# A nanobody against the strands and loops of topoisomerase III

The nanobody covered a patch of short strands and flanking loops on DNA topoisomerase III from Enterococcus faecium, where aromatic and small hydrophobic side chains lay among lysines. All structures and binding effects described here were computed, and none was measured.

Target sequence: MKAASEKQEAARHLGICPKCQEQEVLLYQKVAACTSEACDFKLWTTIAKKKLTATQLKEIIQNSRTSQPVKGLKGQKGSFEATIVLKEDFTTGFEFSEKKKTNFKKRTRRTTK

Starting nanobody, numbered sequentially rather than by an antibody scheme: QVQLVESGGGLVQSGDSLRLSCTASGRILRFYELGWYRQAPGKRRELVADIADEHNINYADSVKGRFTISRDNTKDTVYLQMNSLKPEDTAVYYCNAEEVRTGERYWGKGTQVTVSS

Co-folded model of the target and the binder:
């Protein structure tokens, strides 16, 4: 009980806030938010209908991007995948990889800017 | 403590538009998801729309394309623009604020919307 509670509490700590660079970001039910009363940094735990894992949230907090594209995001035209990035204004954005060439395709298409 | 006051309800004809407003008391709603729910006689209270920010908006299927939720944090106000109203939209509409770190919810007293055919 106590060891599991301490492990769960440690998992709630996502790293140093990228905005204020002084306080930690804690994981709550719907949001990861800076603990500083003076900082308004937050990151929603669900993006494009996809609930992000604590690991993915840590990656965004610590490295400003997920390490791999996130699958199962829902857009107006159906499901898509993208790297989730933290923009300069500390809101979230999507980064799409260029499609790799295949033996049957002669053109690479980019899906985002 | 958050208090919510709705306005803008009334009696209208089918096809009309209404705009509901809900103003929150208190200084800051930055950690609140805001929303509109409705309850028709004999039915459960159901979500109409909620908004965390411009990237996190949800609508009930029955109102998509007709209703638009928005928020103005400088006025601590959430709006529901209701276009192409139908008799099936008749209900008491409730404003809701949820503190997203704790899950605590606050409700307004509701405003009646009645759509006659």

The binder's CDR1 loop lay against target D40 and K42, CDR2 against target W44 and K49, and CDR3 across target Y28, K30, V31 and W44. Each candidate carried substitutions in the binder and was compared with the parent sequence, the best design up to that point.

## The patch around target K30 and W44

In E98Y+V100W+G103N, the original E98 had formed a salt bridge with target K30, V100 had rested on target K30, V31 and W44, and G103 had no steady contact. When this candidate was modeled, the complex was destabilized. No reliable pose emerged, so the lost charge pair and added bulk were only possible causes.

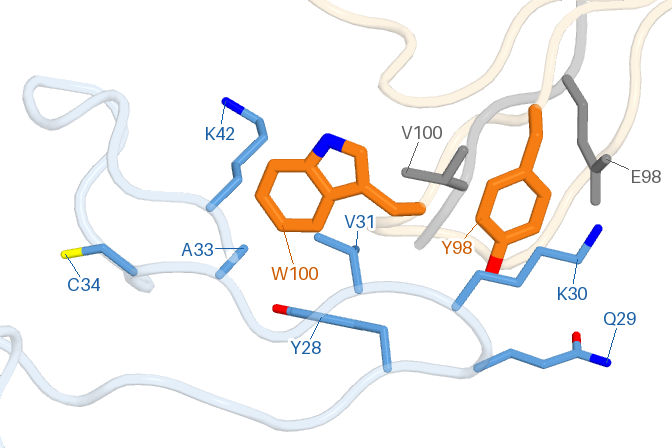
V100W and E98Y near target K30 and V31, with old side chains in gray, new ones in orange and target residues in blue. Only one of the repeated predictions is pictured each time, with dashes for its possible hydrogen bonds; the description keeps to bonds found in a majority of the models.

A52L+D53F+R101I replaced two neighbors of target W44, including its hydrogen-bond partner D53, and an arginine lying on target Y28. This variant was predicted to bind worse. Its placement was uncertain, and no single substitution could be blamed.

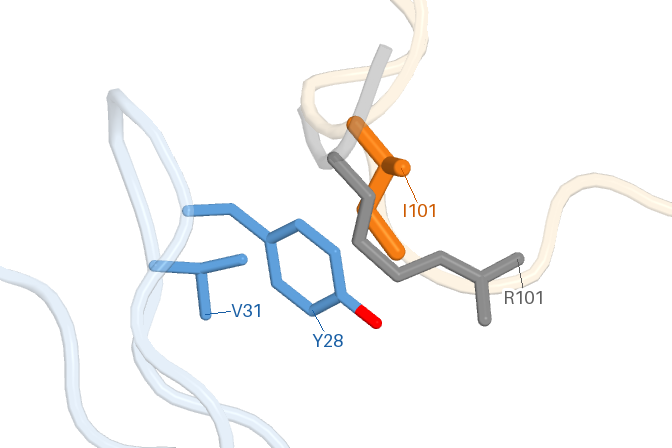
R101I beside target Y28 and V31.

R30D+V100L changed the arginine against target D40 and the valine against target K30, V31 and W44. Relative to the parent sequence, the computed outcome was a wash. Leucine kept the valine's partners. Binder D30 made a backbone hydrogen bond to target K42, perhaps offset by its charge lying near target D40.

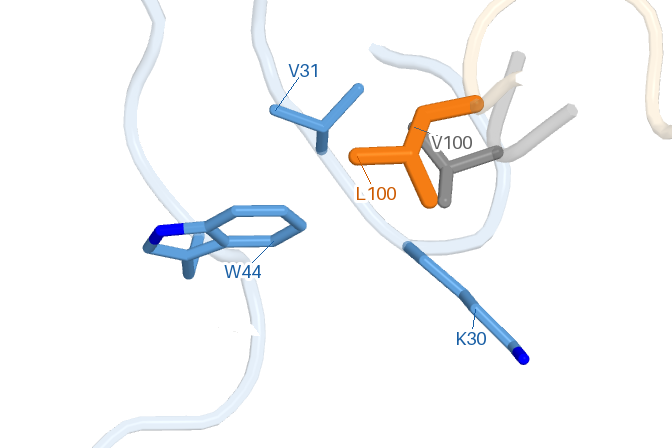
V100L among target K30, V31 and W44.

R30E+E33W+R101I exchanged the arginines on target D40 and Y28, along with a glutamate salt-bridged to target K30. Modeled with the target, it seemed no different as a binder. E30 behaved like the earlier aspartate, I101 still met target Y28, and W33 leaned on target W44, possibly compensating for the lost salt bridge.

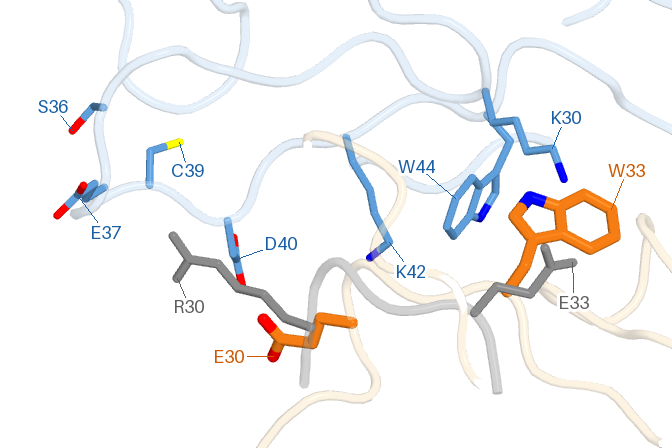
R30E and E33W with target K30, D40, K42 and W44.

A52I+D53W+R101W returned to the pair on target W44 and the arginine on target Y28. In the model, the complex was greatly destabilized and had no dependable arrangement. Crowding around target W44 was plausible, since both candidates that enlarged binder positions 52 and 53 had lost ground.

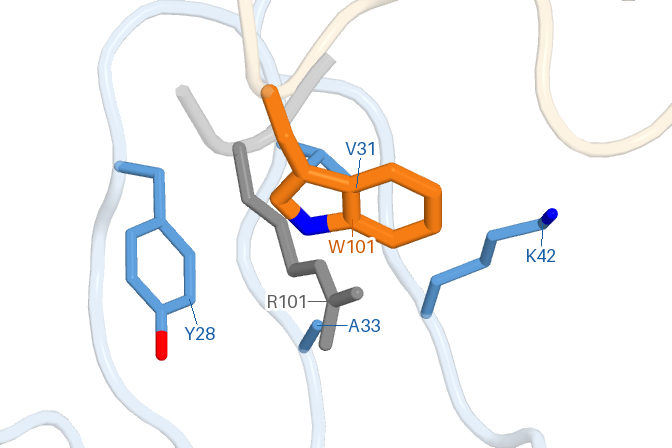
R101W near target Y28, V31, A33 and K42.

## The flanks at target Y28 and K42

In R30S+T102Y, the arginine had touched target D40, while the threonine had no consistent partner. The variant was predicted to bind better and became the parent sequence. S30 made a backbone hydrogen bond to target K42, and Y102 settled against target Y28. Backbone hydrogen bonds also appeared from binder V100 to target K30 and from binder G103 to target Q29. Serine may have allowed the bond seen with the acidic residues without their repulsion, and tyrosine may have steadied CDR3, but neither was tested alone.

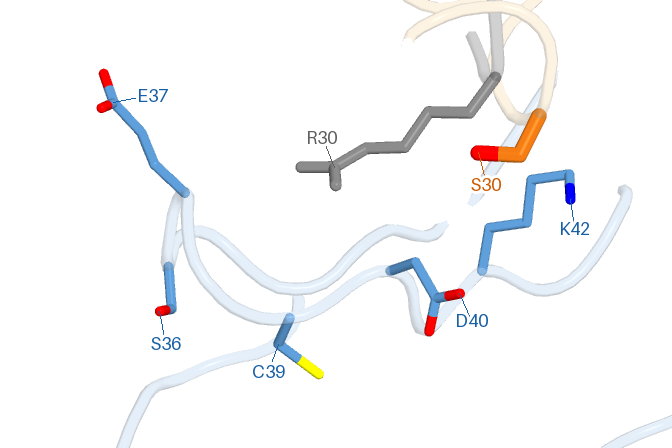
R30S beside target C39, D40 and K42.

F31R+R101M replaced a phenylalanine now resting on target D40 and K42, and the arginine on target Y28. Against the new parent sequence, the predicted result was a loss. M101 still reached target Y28, but R31 traded the ring's packing for a hydrogen bond to the backbone of target C39, and binder G103 lost its bond to target Q29. The new polar contact apparently did not repay those losses.

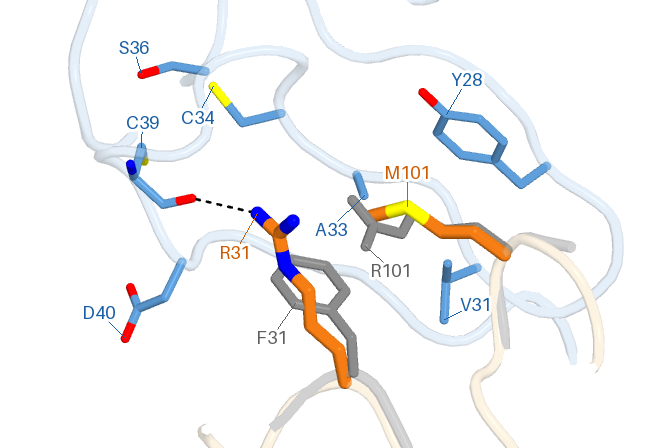
F31R and R101M with target Y28, C39 and D40.

F31L changed only the ring on target D40 and K42. In the modeled complex, it appeared to be a weaker binder. Leucine merely grazed target K42, and CDR3 lost backbone bonds to target Q29 and K30. This suggested that the broad aromatic ring also helped seat the neighboring loop.

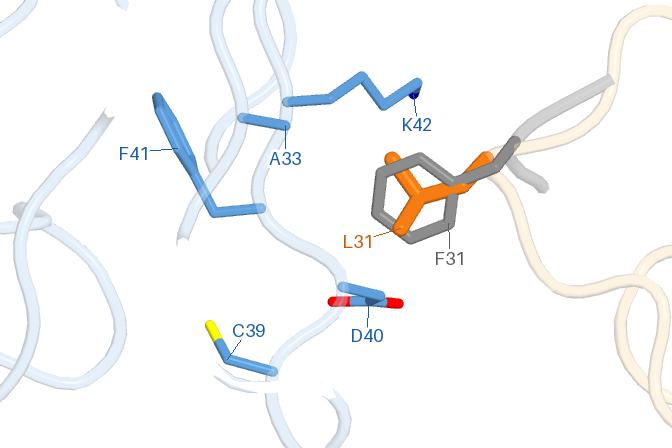
F31L near target A33, D40 and K42.

F31I+R101W altered the same ring together with the arginine on target Y28. Modeling showed a strongly destabilized complex. No trustworthy pose was available to explain it, although the result fitted a preference for phenylalanine at binder position 31.

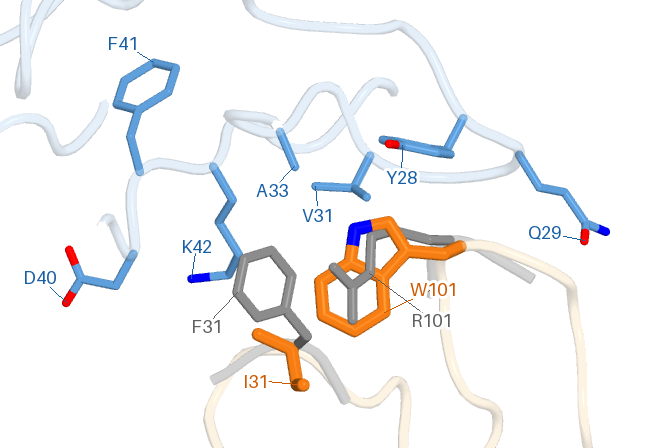
R101W and F31I with target Y28, D40 and K42.

## Target W44 and the adjoining loop

In N56L+V100Y, the asparagine had hydrogen-bonded to the backbone of target T46. The valine had lain on target V31 and W44 while pairing its backbone with target K30. This variant was expected to bind far worse. It could not be placed reliably; tyrosine may have been too large for the valine's site, though N56L could also have contributed.

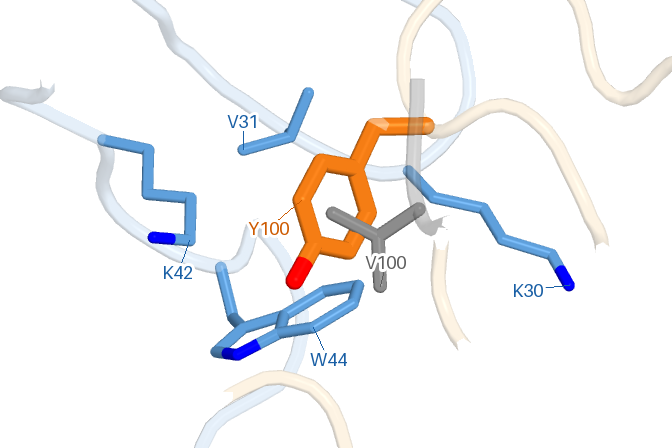
V100Y among target K30, V31, K42 and W44.

S30I+A52F+V100E changed the serine whose backbone bonded to target K42, the alanine on target W44, and that same valine. The computed outcome was a large loss relative to the parent sequence. Without a credible pose, crowding at binder position 52 and a charge on a hydrophobic patch remained conjectures.

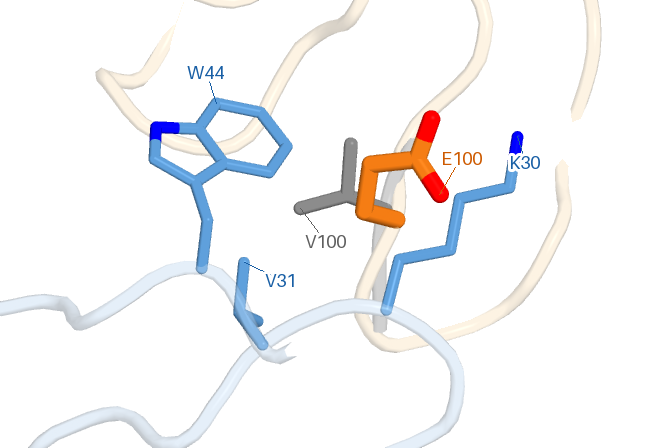
V100E, laid onto the parent sequence's pose, beside target K30, V31 and W44.

A52G removed just the methyl group that touched target W44. Modeled in complex, it seemed a stronger binder, and it was carried forward. Glycine scarcely reached target W44, but binder E33 now lay against that ring and binder E98 against target K30. Binder N56 lost its bond to target T46, and binder R105 approached the like charge of target K30. The extra room probably let neighboring residues settle closer, outweighing those costs.

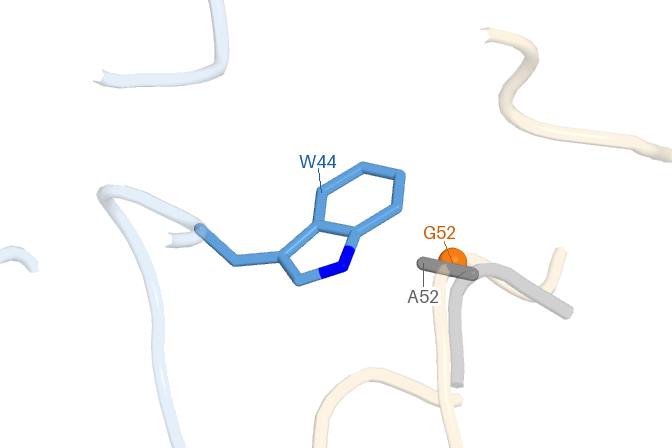
A52G beside target W44.

H55Y replaced a histidine that contacted target I47, T92 and F94 and shared a backbone hydrogen bond with target A48. When it was modeled, the stability of the complex was essentially unaffected, and the parent sequence stayed. Tyrosine retained all these partners except target I47, suggesting that either ring could serve.

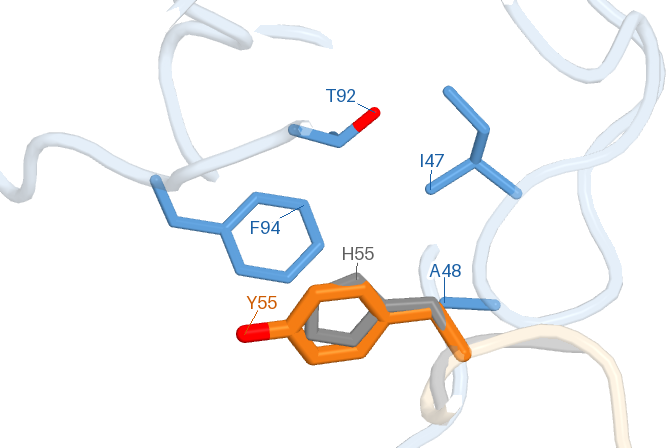
H55Y with target I47, A48, T92 and F94.

I28F+H55Y+N56V combined that substitution with changes to an isoleucine lacking steady contact and an asparagine now only brushing target W44 and T46. The variant was predicted to bind better and became the parent sequence. V56 lay against target W44, Y55 held target A48 and F94, and F28 just reached target E37. Binder R105 no longer sat near target K30, and binder E98 lost its packing there. Since H55Y alone had been neutral, the valine's hydrophobic contact was a plausible contributor, though it was never isolated.

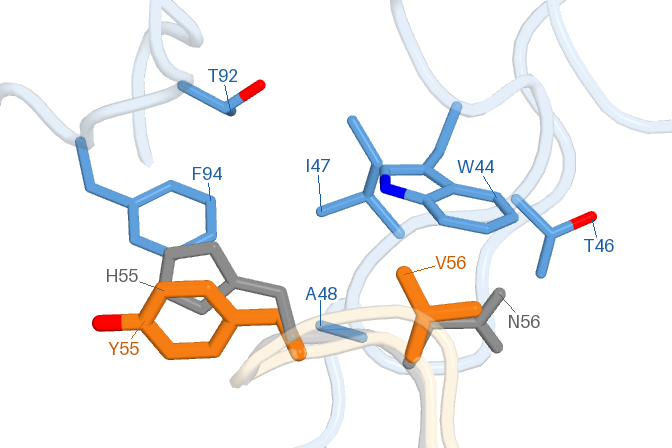
H55Y and N56V near target W44, T46, A48 and F94.

## CDR3 along target Y28 to V31

In R101T+G103L, the arginine had contacted target Y28 and A33, and both original residues had made backbone hydrogen bonds to target Q29. Compared with the parent sequence, the prediction was a loss. T101 still touched target Y28 and L103 met target K30, but both bonds vanished. So did the bond from binder V100 to target K30 and the contact of binder Y102 with target Y28, suggesting that the loop had shifted.

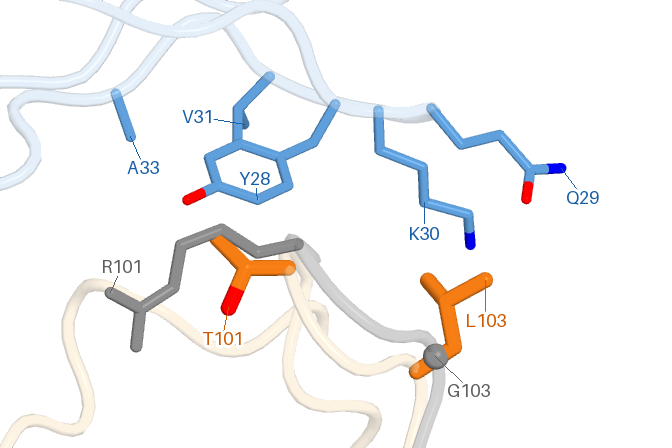
R101T and G103L along target Y28, Q29, K30 and A33.

V100I added one carbon to the valine that rested on target V31 and W44 and paired with the backbone of target K30. In the model it appeared to be a weaker binder. Isoleucine kept the packing and reached target K42, yet the backbone bonds from binder positions 100 and 101 were lost. Leucine had been tolerated alongside R30D before those bonds formed, so the cost probably lay in disturbed backbone pairing rather than size alone.

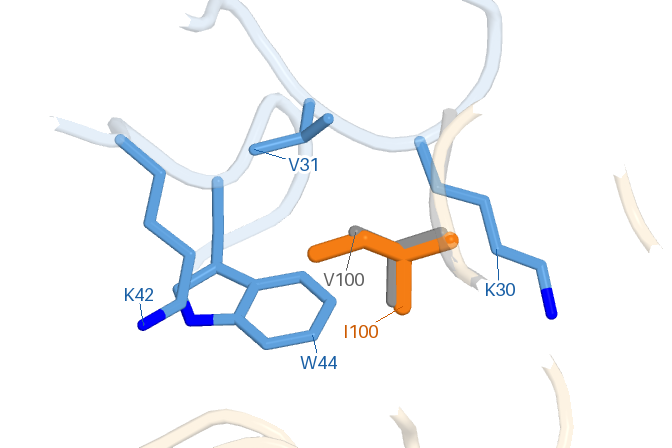
V100I among target K30, V31, K42 and W44.

## The whole interface

The best design carried I28F+R30S+A52G+H55Y+N56V+T102Y and was predicted to bind far better than the starting nanobody, with a confidently modeled interface.

Final sequence: QVQLVESGGGLVQSGDSLRLSCTASGRFLSFYELGWYRQAPGKRRELVADIGDEYVINYADSVKGRFTISRDNTKDTVYLQMNSLKPEDTAVYYCNAEEVRYGERYWGKGTQVTVSS

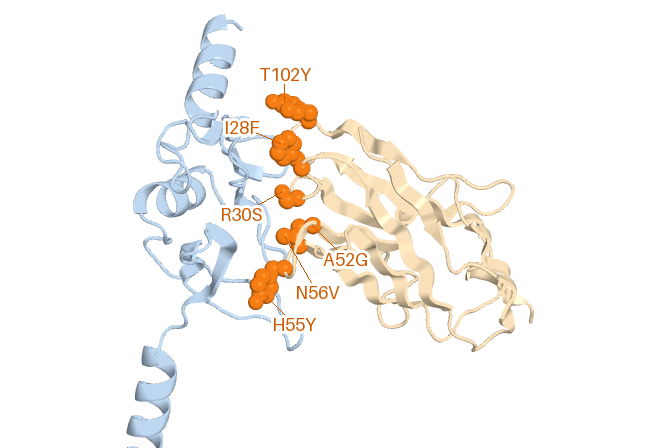
The final complex, with the target in pale blue, the binder in pale orange and side chains that differ from the start as orange spheres.

The predictions favored a CDR3 whose backbone paired with target Q29 and K30, with valine at binder position 100, R101 and Y102 against target Y28, and glycine at 103. In CDR1 they favored phenylalanine at 31, accompanied by a small, uncharged serine at 30. Binder E33 and E98 supplied salt bridges to target K30.

Around target W44, the preferred binder had glycine at 52, aspartate at 53 and valine at 56. Histidine or tyrosine at 55 covered target F94, while binder I57 and N58 hydrogen-bonded to target K49.

The predictions argued against replacing binder F31 or gaining side-chain contact at the expense of CDR3's backbone bonds. They also disfavored bulky residues at binder positions 52 and 53 and aromatic or acidic ones at 100, although that evidence came only from combined substitutions.